# Shaping a minibinder for a DUF559 protein

A tyrosine projects from a helix of this target, a DUF559 domain-containing protein from Bacteroidales, into a site rich in arginine and lysine. Facing it is a 67-residue minibinder with three helices. Every structure and effect described here comes from computer prediction, not measurement.

Target sequence: MYDYETANPDRYRLLKEFARKNRARMTPCEKALWEKLRKLSCGIKFRRQHPISNYIADFICLERKLIIEVDGKYHESPEQKAHDEIRTHDLEAYGYTILRFTNEDVTYNLQTVINNIKDYVLYK

Starting binder: QSFYDVIPPEDKANFNAGVEYLMKNHGMSRKEARDFLNKYGLKILVLSGFDPDTDLYLDSVEYVLKQ

Co-folded model of the target and the binder:
Amino acid sequence: MYDYETANPDRYRLLKEFARKNRARMTPCEKALWEKLRKLSCGIKFRRQHPISNYIADFICLERKLIIEVDGKYHESPEQKAHDEIRTHDLEAYGYTILRFTNEDVTYNLQTVINNIKDYVLYK
Amino acid sequence: QSFYDVIPPEDKANFNAGVEYLMKNHGMSRKEARDFLNKYGLKILVLSGFDPDTDLYLDSVEYVLKQ
Repeated sequence: MYDYETANPDRYRLLKEFARKNRARMTPCEKALWEKLRKLSCGIKFRRQHPISNYIADFICLERKLIIEVDGKYHESPEQKAHDEIRTHDLEAYGYTILRFTNEDVTYNLQTVINNIKDYVLYK
Repeated sequence: QSFYDVIPPEDKANFNAGVEYLMKNHGMSRKEARDFLNKYGLKILVLSGFDPDTDLYLDSVEYVLKQ
């Protein structure tokens, strides 16, 4: 998490543009999941495309230390799996739990995905 | 020159919603609320991801207040 201070106009503009670009790059599945997550009324807020460590989380709940990732099936390659394991280890060192769902999960089983997330947030 | 004075109009609406939120929910005077949001303005916006959603902005205001 960055240590933020009184705004420098140039830093403000750079950070705002970076955040806008990250949101613009969201996949259709990420957008669909976001519409459900942003409407959750359980007193817990999710954020999207949020920087943490040297990574950007698809979705994060700071209060519950939960990261949600929507990944494609291409994660099956050995090299991609190794990168995902390093990422998971680094984020767990920050105290976070990562829940991963496939594009297929979000596309065809969205309510199940939402129920799993709610179970974690409400009972953790 | 305050943070409010230098942010664009689209960010002023959320700033003003934050002032009302702090007055209503935390008993701040208008001056206290504006002083807080001017001091932590960038931190709050970065935490909210510069998302225009007012609810995310207000949640970020609350998060910073609790720190």

The binder's opening loop and first two helices gather around that tyrosine, Tyr12, while its third helix lies by the target's Lys45, Arg47 and Leu62. Each step makes one substitution in the best design so far, the incumbent, and only a substitution that ranks higher is carried forward.

## The opening loop and helix 2

Step 1. What does V6I do in the binder's opening loop?

Result: The variant ranks higher and becomes the incumbent. Val6 has no steady partner, whereas isoleucine, one carbon larger, reaches the target's Pro9. That added packing probably explains the gain, although binder Phe50 loses a backbone hydrogen bond to target Arg23.

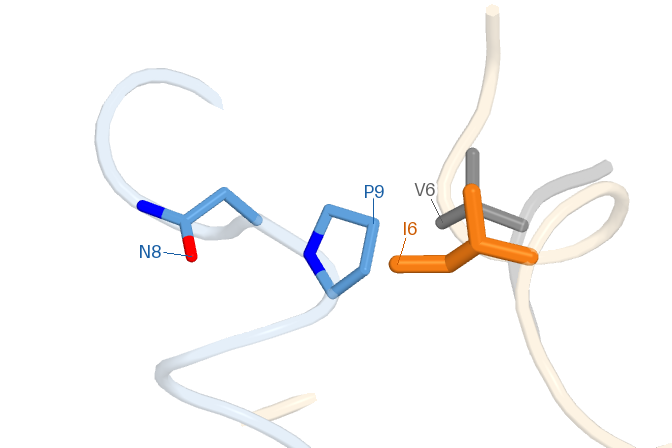
V6I beside Asn8 and Pro9, with the old side chain gray, the new one orange and target residues blue. Only one of the repeated predictions is pictured each time, with dashes for its possible hydrogen bonds; some don't hold up in repeat predictions, and the text doesn't count them.

Step 2. How does L47R fare in helix 2?

Result: It ranks far lower. The backbone of binder Leu47 hydrogen-bonds to the target's Arg47, but the variant cannot be placed reliably. A positive charge may be unwelcome so near that arginine.

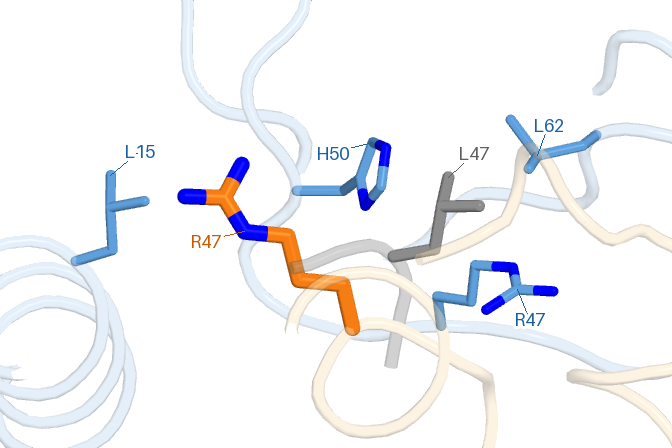
L47R overlaid on the earlier pose, near target Leu15, Arg47, His50 and Leu62.

Step 3. What follows from P8D in the opening loop?

Result: This is expected to be a stronger binder, and Asp8 stays. Like proline, aspartate rests against target Tyr12, but it adds backbone and side-chain hydrogen bonds to that residue, plus salt bridges to target Arg13 and Lys16. Either the charge or the backbone NH, which proline lacks, could be helping.

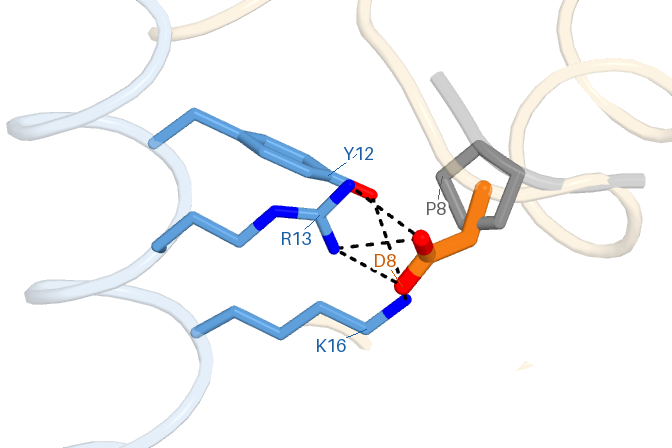
P8D with target Tyr12, Arg13 and Lys16.

Step 4. What about D8L at the same position?

Result: The ranking is about the same, so Asp8 remains. Leucine gives up both salt bridges and the side-chain hydrogen bond, yet keeps the backbone bond to target Tyr12 and lies against Tyr12 and Lys16. The charge appears dispensable.

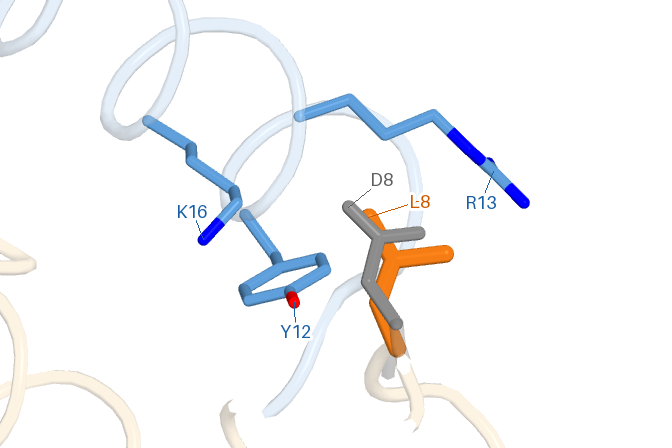
D8L with target Tyr12, Arg13 and Lys16.

## Helix 3 and the opening loop

Step 5. How does helix 3 take L56Q?

Result: A much weaker binder is expected. In the incumbent, Leu56 leans on target Arg47, while the variant has no dependable bound arrangement. Polar glutamine is plausibly a poorer partner for the arginine's hydrocarbon stem.

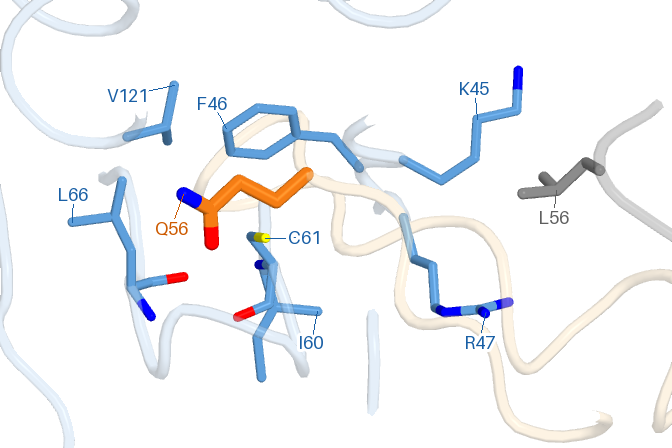
L56Q overlaid on the earlier pose, with target residues including Lys45, Phe46 and Arg47.

Step 6. What happens with I7S in the opening loop?

Result: The design ranks far lower. Ile7 touches target Tyr12, but the small, polar serine makes no lasting contact. Binder Ile6 also leaves target Pro9, and Asp8 loses both hydrogen bonds to Tyr12, suggesting that Ile7 positions the loop. New contacts from binder Phe50 and Asp51 to target Arg23 do not compensate.

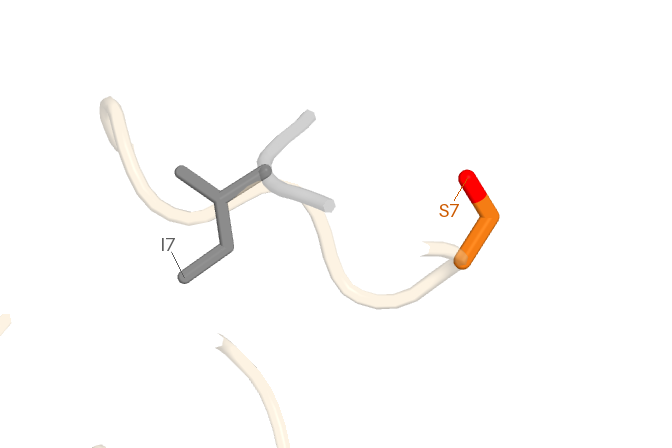
I7S with the old binder overlaid on the new pose and no target residue close enough to draw.

Step 7. Where does S60T, in helix 3, land?

Result: It comes out roughly level, and Ser60 is retained. Both side chains carry a hydroxyl and hydrogen-bond to target Arg47, so threonine's extra methyl seems to add little.

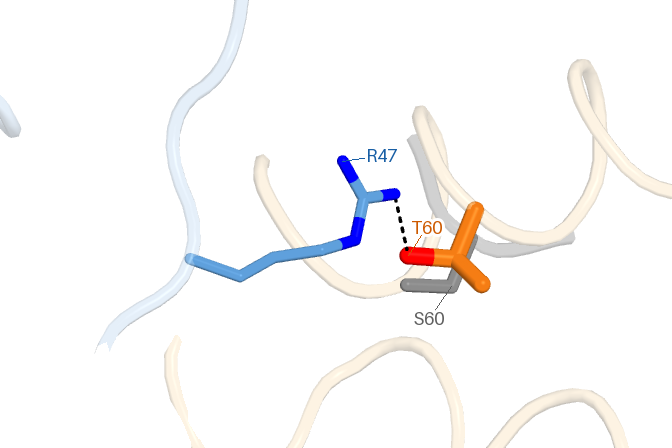
S60T beside target Arg47.

Step 8. What is the effect of D59Q, one residue earlier?

Result: It ranks lower. Glutamine still lies against target Lys45 but loses aspartate's salt bridge to Arg47. It also removes a negative charge near target Glu63, though that relief apparently counts for less than the bridge.

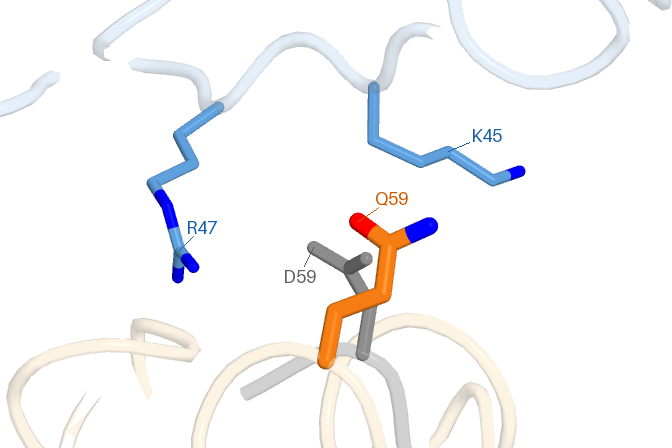
D59Q with target Lys45 and Arg47.

Step 9. Back in the opening loop, how does I6L compare?

Result: Predicted binding is essentially unchanged, leaving Ile6 in place. Isoleucine now touches target Asn8 and Pro9, and leucine only Pro9. Binder Asp53 also loses a salt bridge to target Arg38. Reaching the proline may be what sets both residues apart from valine.

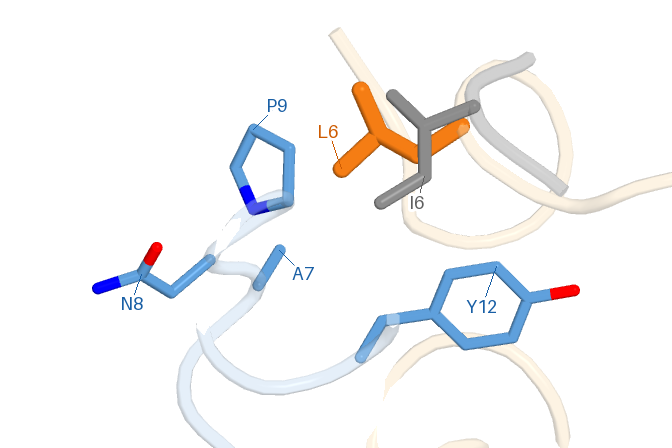
I6L with target Ala7, Asn8, Pro9 and Tyr12.

## Helices 2 and 3 and their connecting loop

Step 10. What does G49Y do in the connecting loop?

Result: The variant ranks far below the incumbent. Gly49 makes a backbone hydrogen bond to target Arg23, and with tyrosine the binder's placement becomes uncertain. The turn may need glycine's flexibility, or simply lack room for a ring.

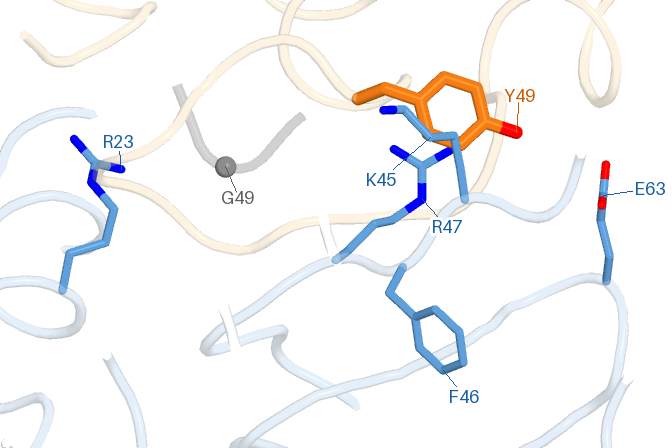
G49Y overlaid on the earlier pose, with target residues including Arg23, Phe46 and Arg47.

Step 11. How does D59R play out in helix 3?

Result: It is expected to be a much weaker binder. Contact with target Lys45 survives, but the salt bridge to Arg47 goes. Reversing the charge costs more than neutralizing it, consistent with repulsion from these two basic residues.

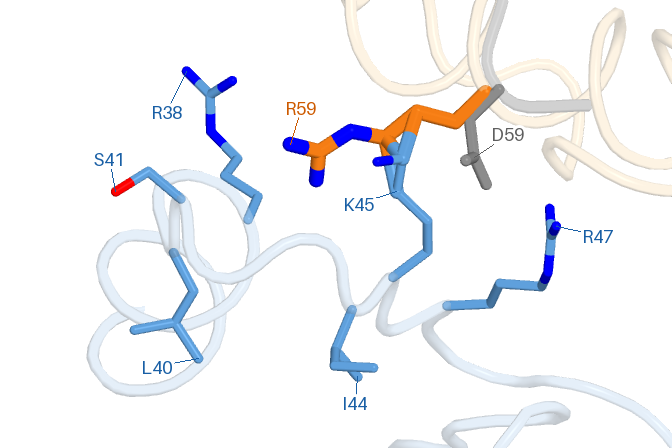
D59R with target residues including Arg38, Lys45 and Arg47.

Step 12. What comes of L47Y in helix 2?

Result: This ranks far lower. No trustworthy complex emerges, whereas the incumbent's Leu47 holds a backbone hydrogen bond to target Arg47. Since neutral tyrosine and charged arginine both fare badly, size or shape is a likelier common cause than charge. The backbone contact alone explains neither.

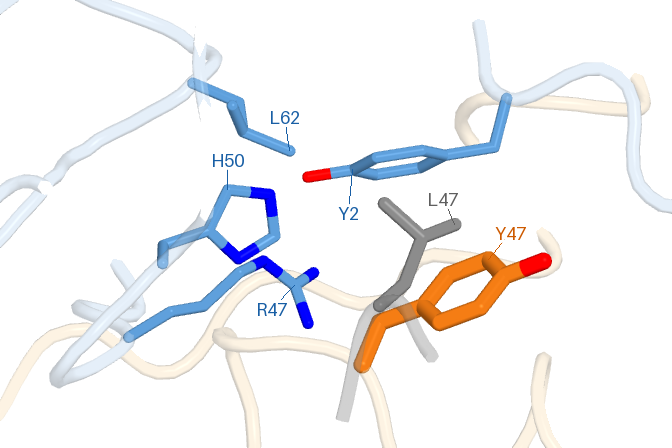
L47Y overlaid on the earlier pose, near target Tyr2, Arg47, His50 and Leu62.

Step 13. And Y63E, toward the end of helix 3?

Result: Much weaker binding is predicted. The ring of binder Tyr63 sits against target Leu62, while glutamate finds no consistent partner. A carboxylate is probably ill suited to this nonpolar spot.

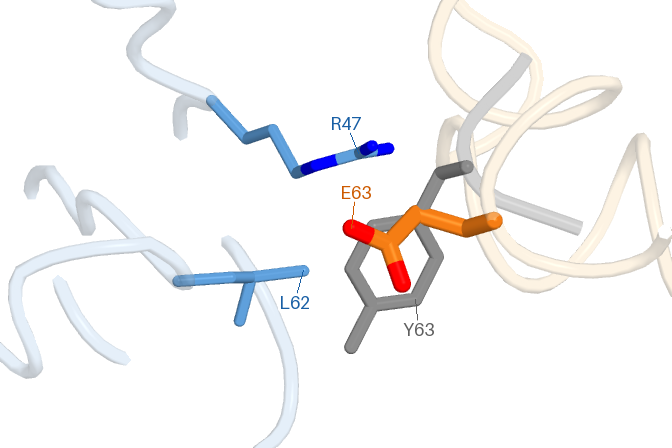
Y63E with target Arg47 and Leu62.

Step 14. How does the connecting loop respond to D51E?

Result: The design ranks higher and takes over as incumbent. Both acids form a salt bridge with target Arg48, but binder Asp53 now switches its own bridge from target Arg38 to Lys45. Glutamate's extra methylene may let the loop settle more comfortably among these charges.

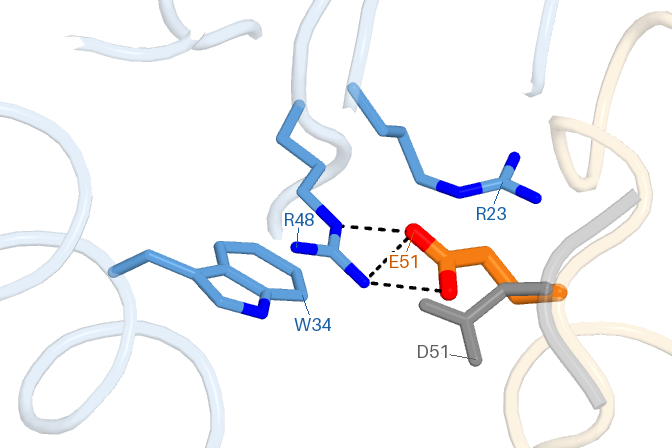
D51E with target Arg23, Trp34 and Arg48.

## Around the target's Tyr12

Step 15. What does L42W do in helix 2?

Result: It ranks far lower. Leu42 nestles against target Arg11, Tyr12 and Leu15. Tryptophan keeps those contacts, extends along target Tyr4 through Ala7 and hydrogen-bonds to Tyr4's backbone, while binder Glu51 and Asp53 gain contacts too. However, binder Phe3 loses target Ala7 and Tyr12, and Asp8 loses its bridge to Arg13. The large ring may win its contacts by displacing the opening loop.

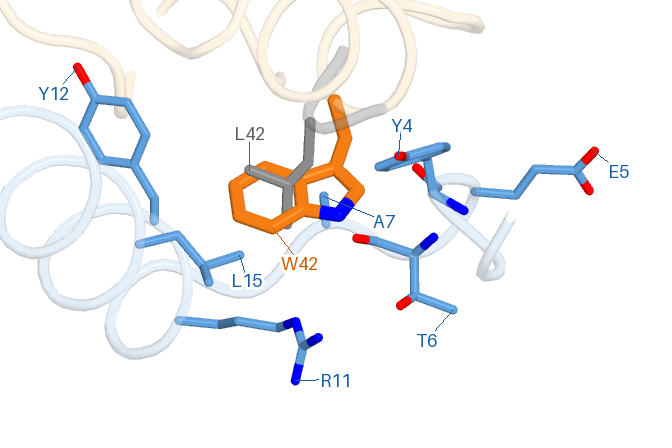
L42W with target residues including Tyr4, Ala7, Arg11, Tyr12 and Leu15.

Step 16. How does F50K fare in the connecting loop?

Result: A far weaker binder is expected. Phe50 spans Tyr12, Leu15, Lys16 and Ala19 on the target helix, and the lysine variant has no convincing placement. A flexible, positive chain probably cannot replace a broad ring on this largely nonpolar patch.

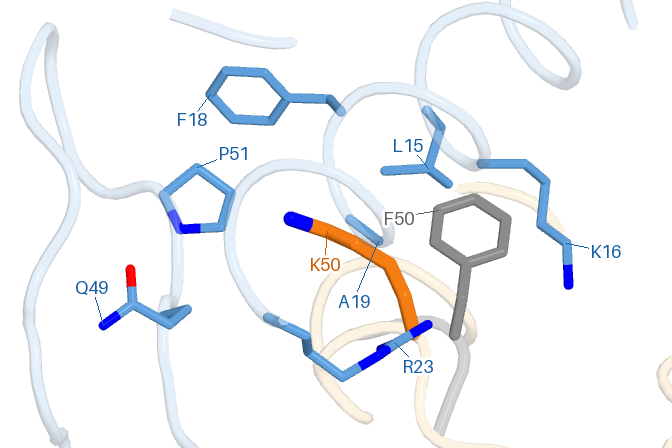
F50K with target residues including Leu15, Lys16, Ala19 and Arg23.

Step 17. What happens with D8Y in the opening loop?

Result: It ranks about even, and Asp8 is kept. Like leucine, tyrosine forgoes the salt bridges and side-chain hydrogen bond, preserves the backbone bond to target Tyr12, and touches Tyr12 and Lys16. Elsewhere, binder Ile6 gains contact with Tyr12 and Phe3 loses target Ala7. With three unlike residues performing similarly, their advantage over proline likely lies in the shared backbone bond, perhaps helped by reaching Lys16.

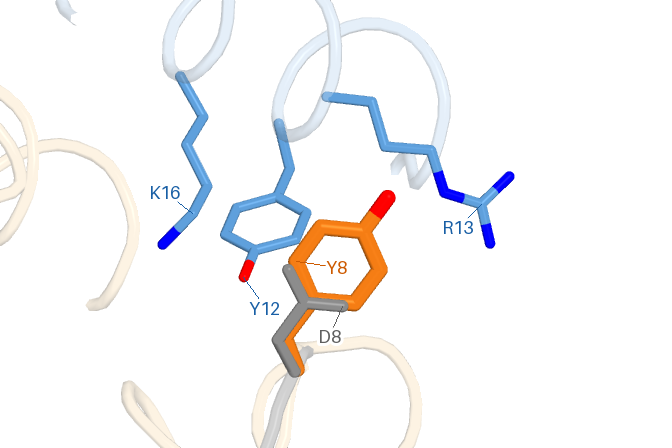
D8Y with target Tyr12, Arg13 and Lys16.

## The whole interface

The best design combines V6I, P8D and D51E. It ranks far higher than the start, and its interface is predicted with confidence.

Final binder: QSFYDIIDPEDKANFNAGVEYLMKNHGMSRKEARDFLNKYGLKILVLSGFEPDTDLYLDSVEYVLKQ

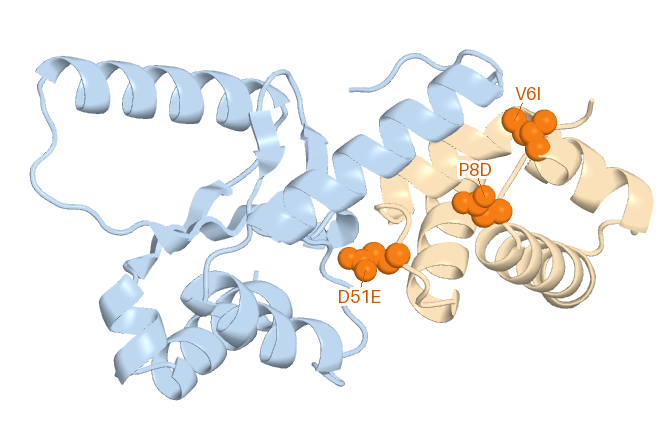
The final complex, with the target pale blue, the binder pale orange and the side chains from V6I, P8D and D51E as orange spheres.

Around the target's Tyr12 helix, the predictions favor a fitted nonpolar surface on the binder: isoleucine at 7, leucine at 42, phenylalanine at 50, and isoleucine or leucine at 6 to reach target Pro9. Position 8 accepts varied side chains whose backbone can hydrogen-bond to Tyr12. Binder Glu10 and Asp11 pair with target Lys16, though neither is tested.

Along the target's basic loop, from Lys45 to Arg48, they favor glutamate at binder position 51, aspartate at 59, and serine or threonine at 60. These work alongside leucines at 47 and 56, glycine at 49, and tyrosine at 63 against target Leu62.

The predictions argue against proline at 8, polar replacements at 7, 50, 56 and 63, larger residues at 42, 47 and 49, and removing or especially reversing the charge at 59.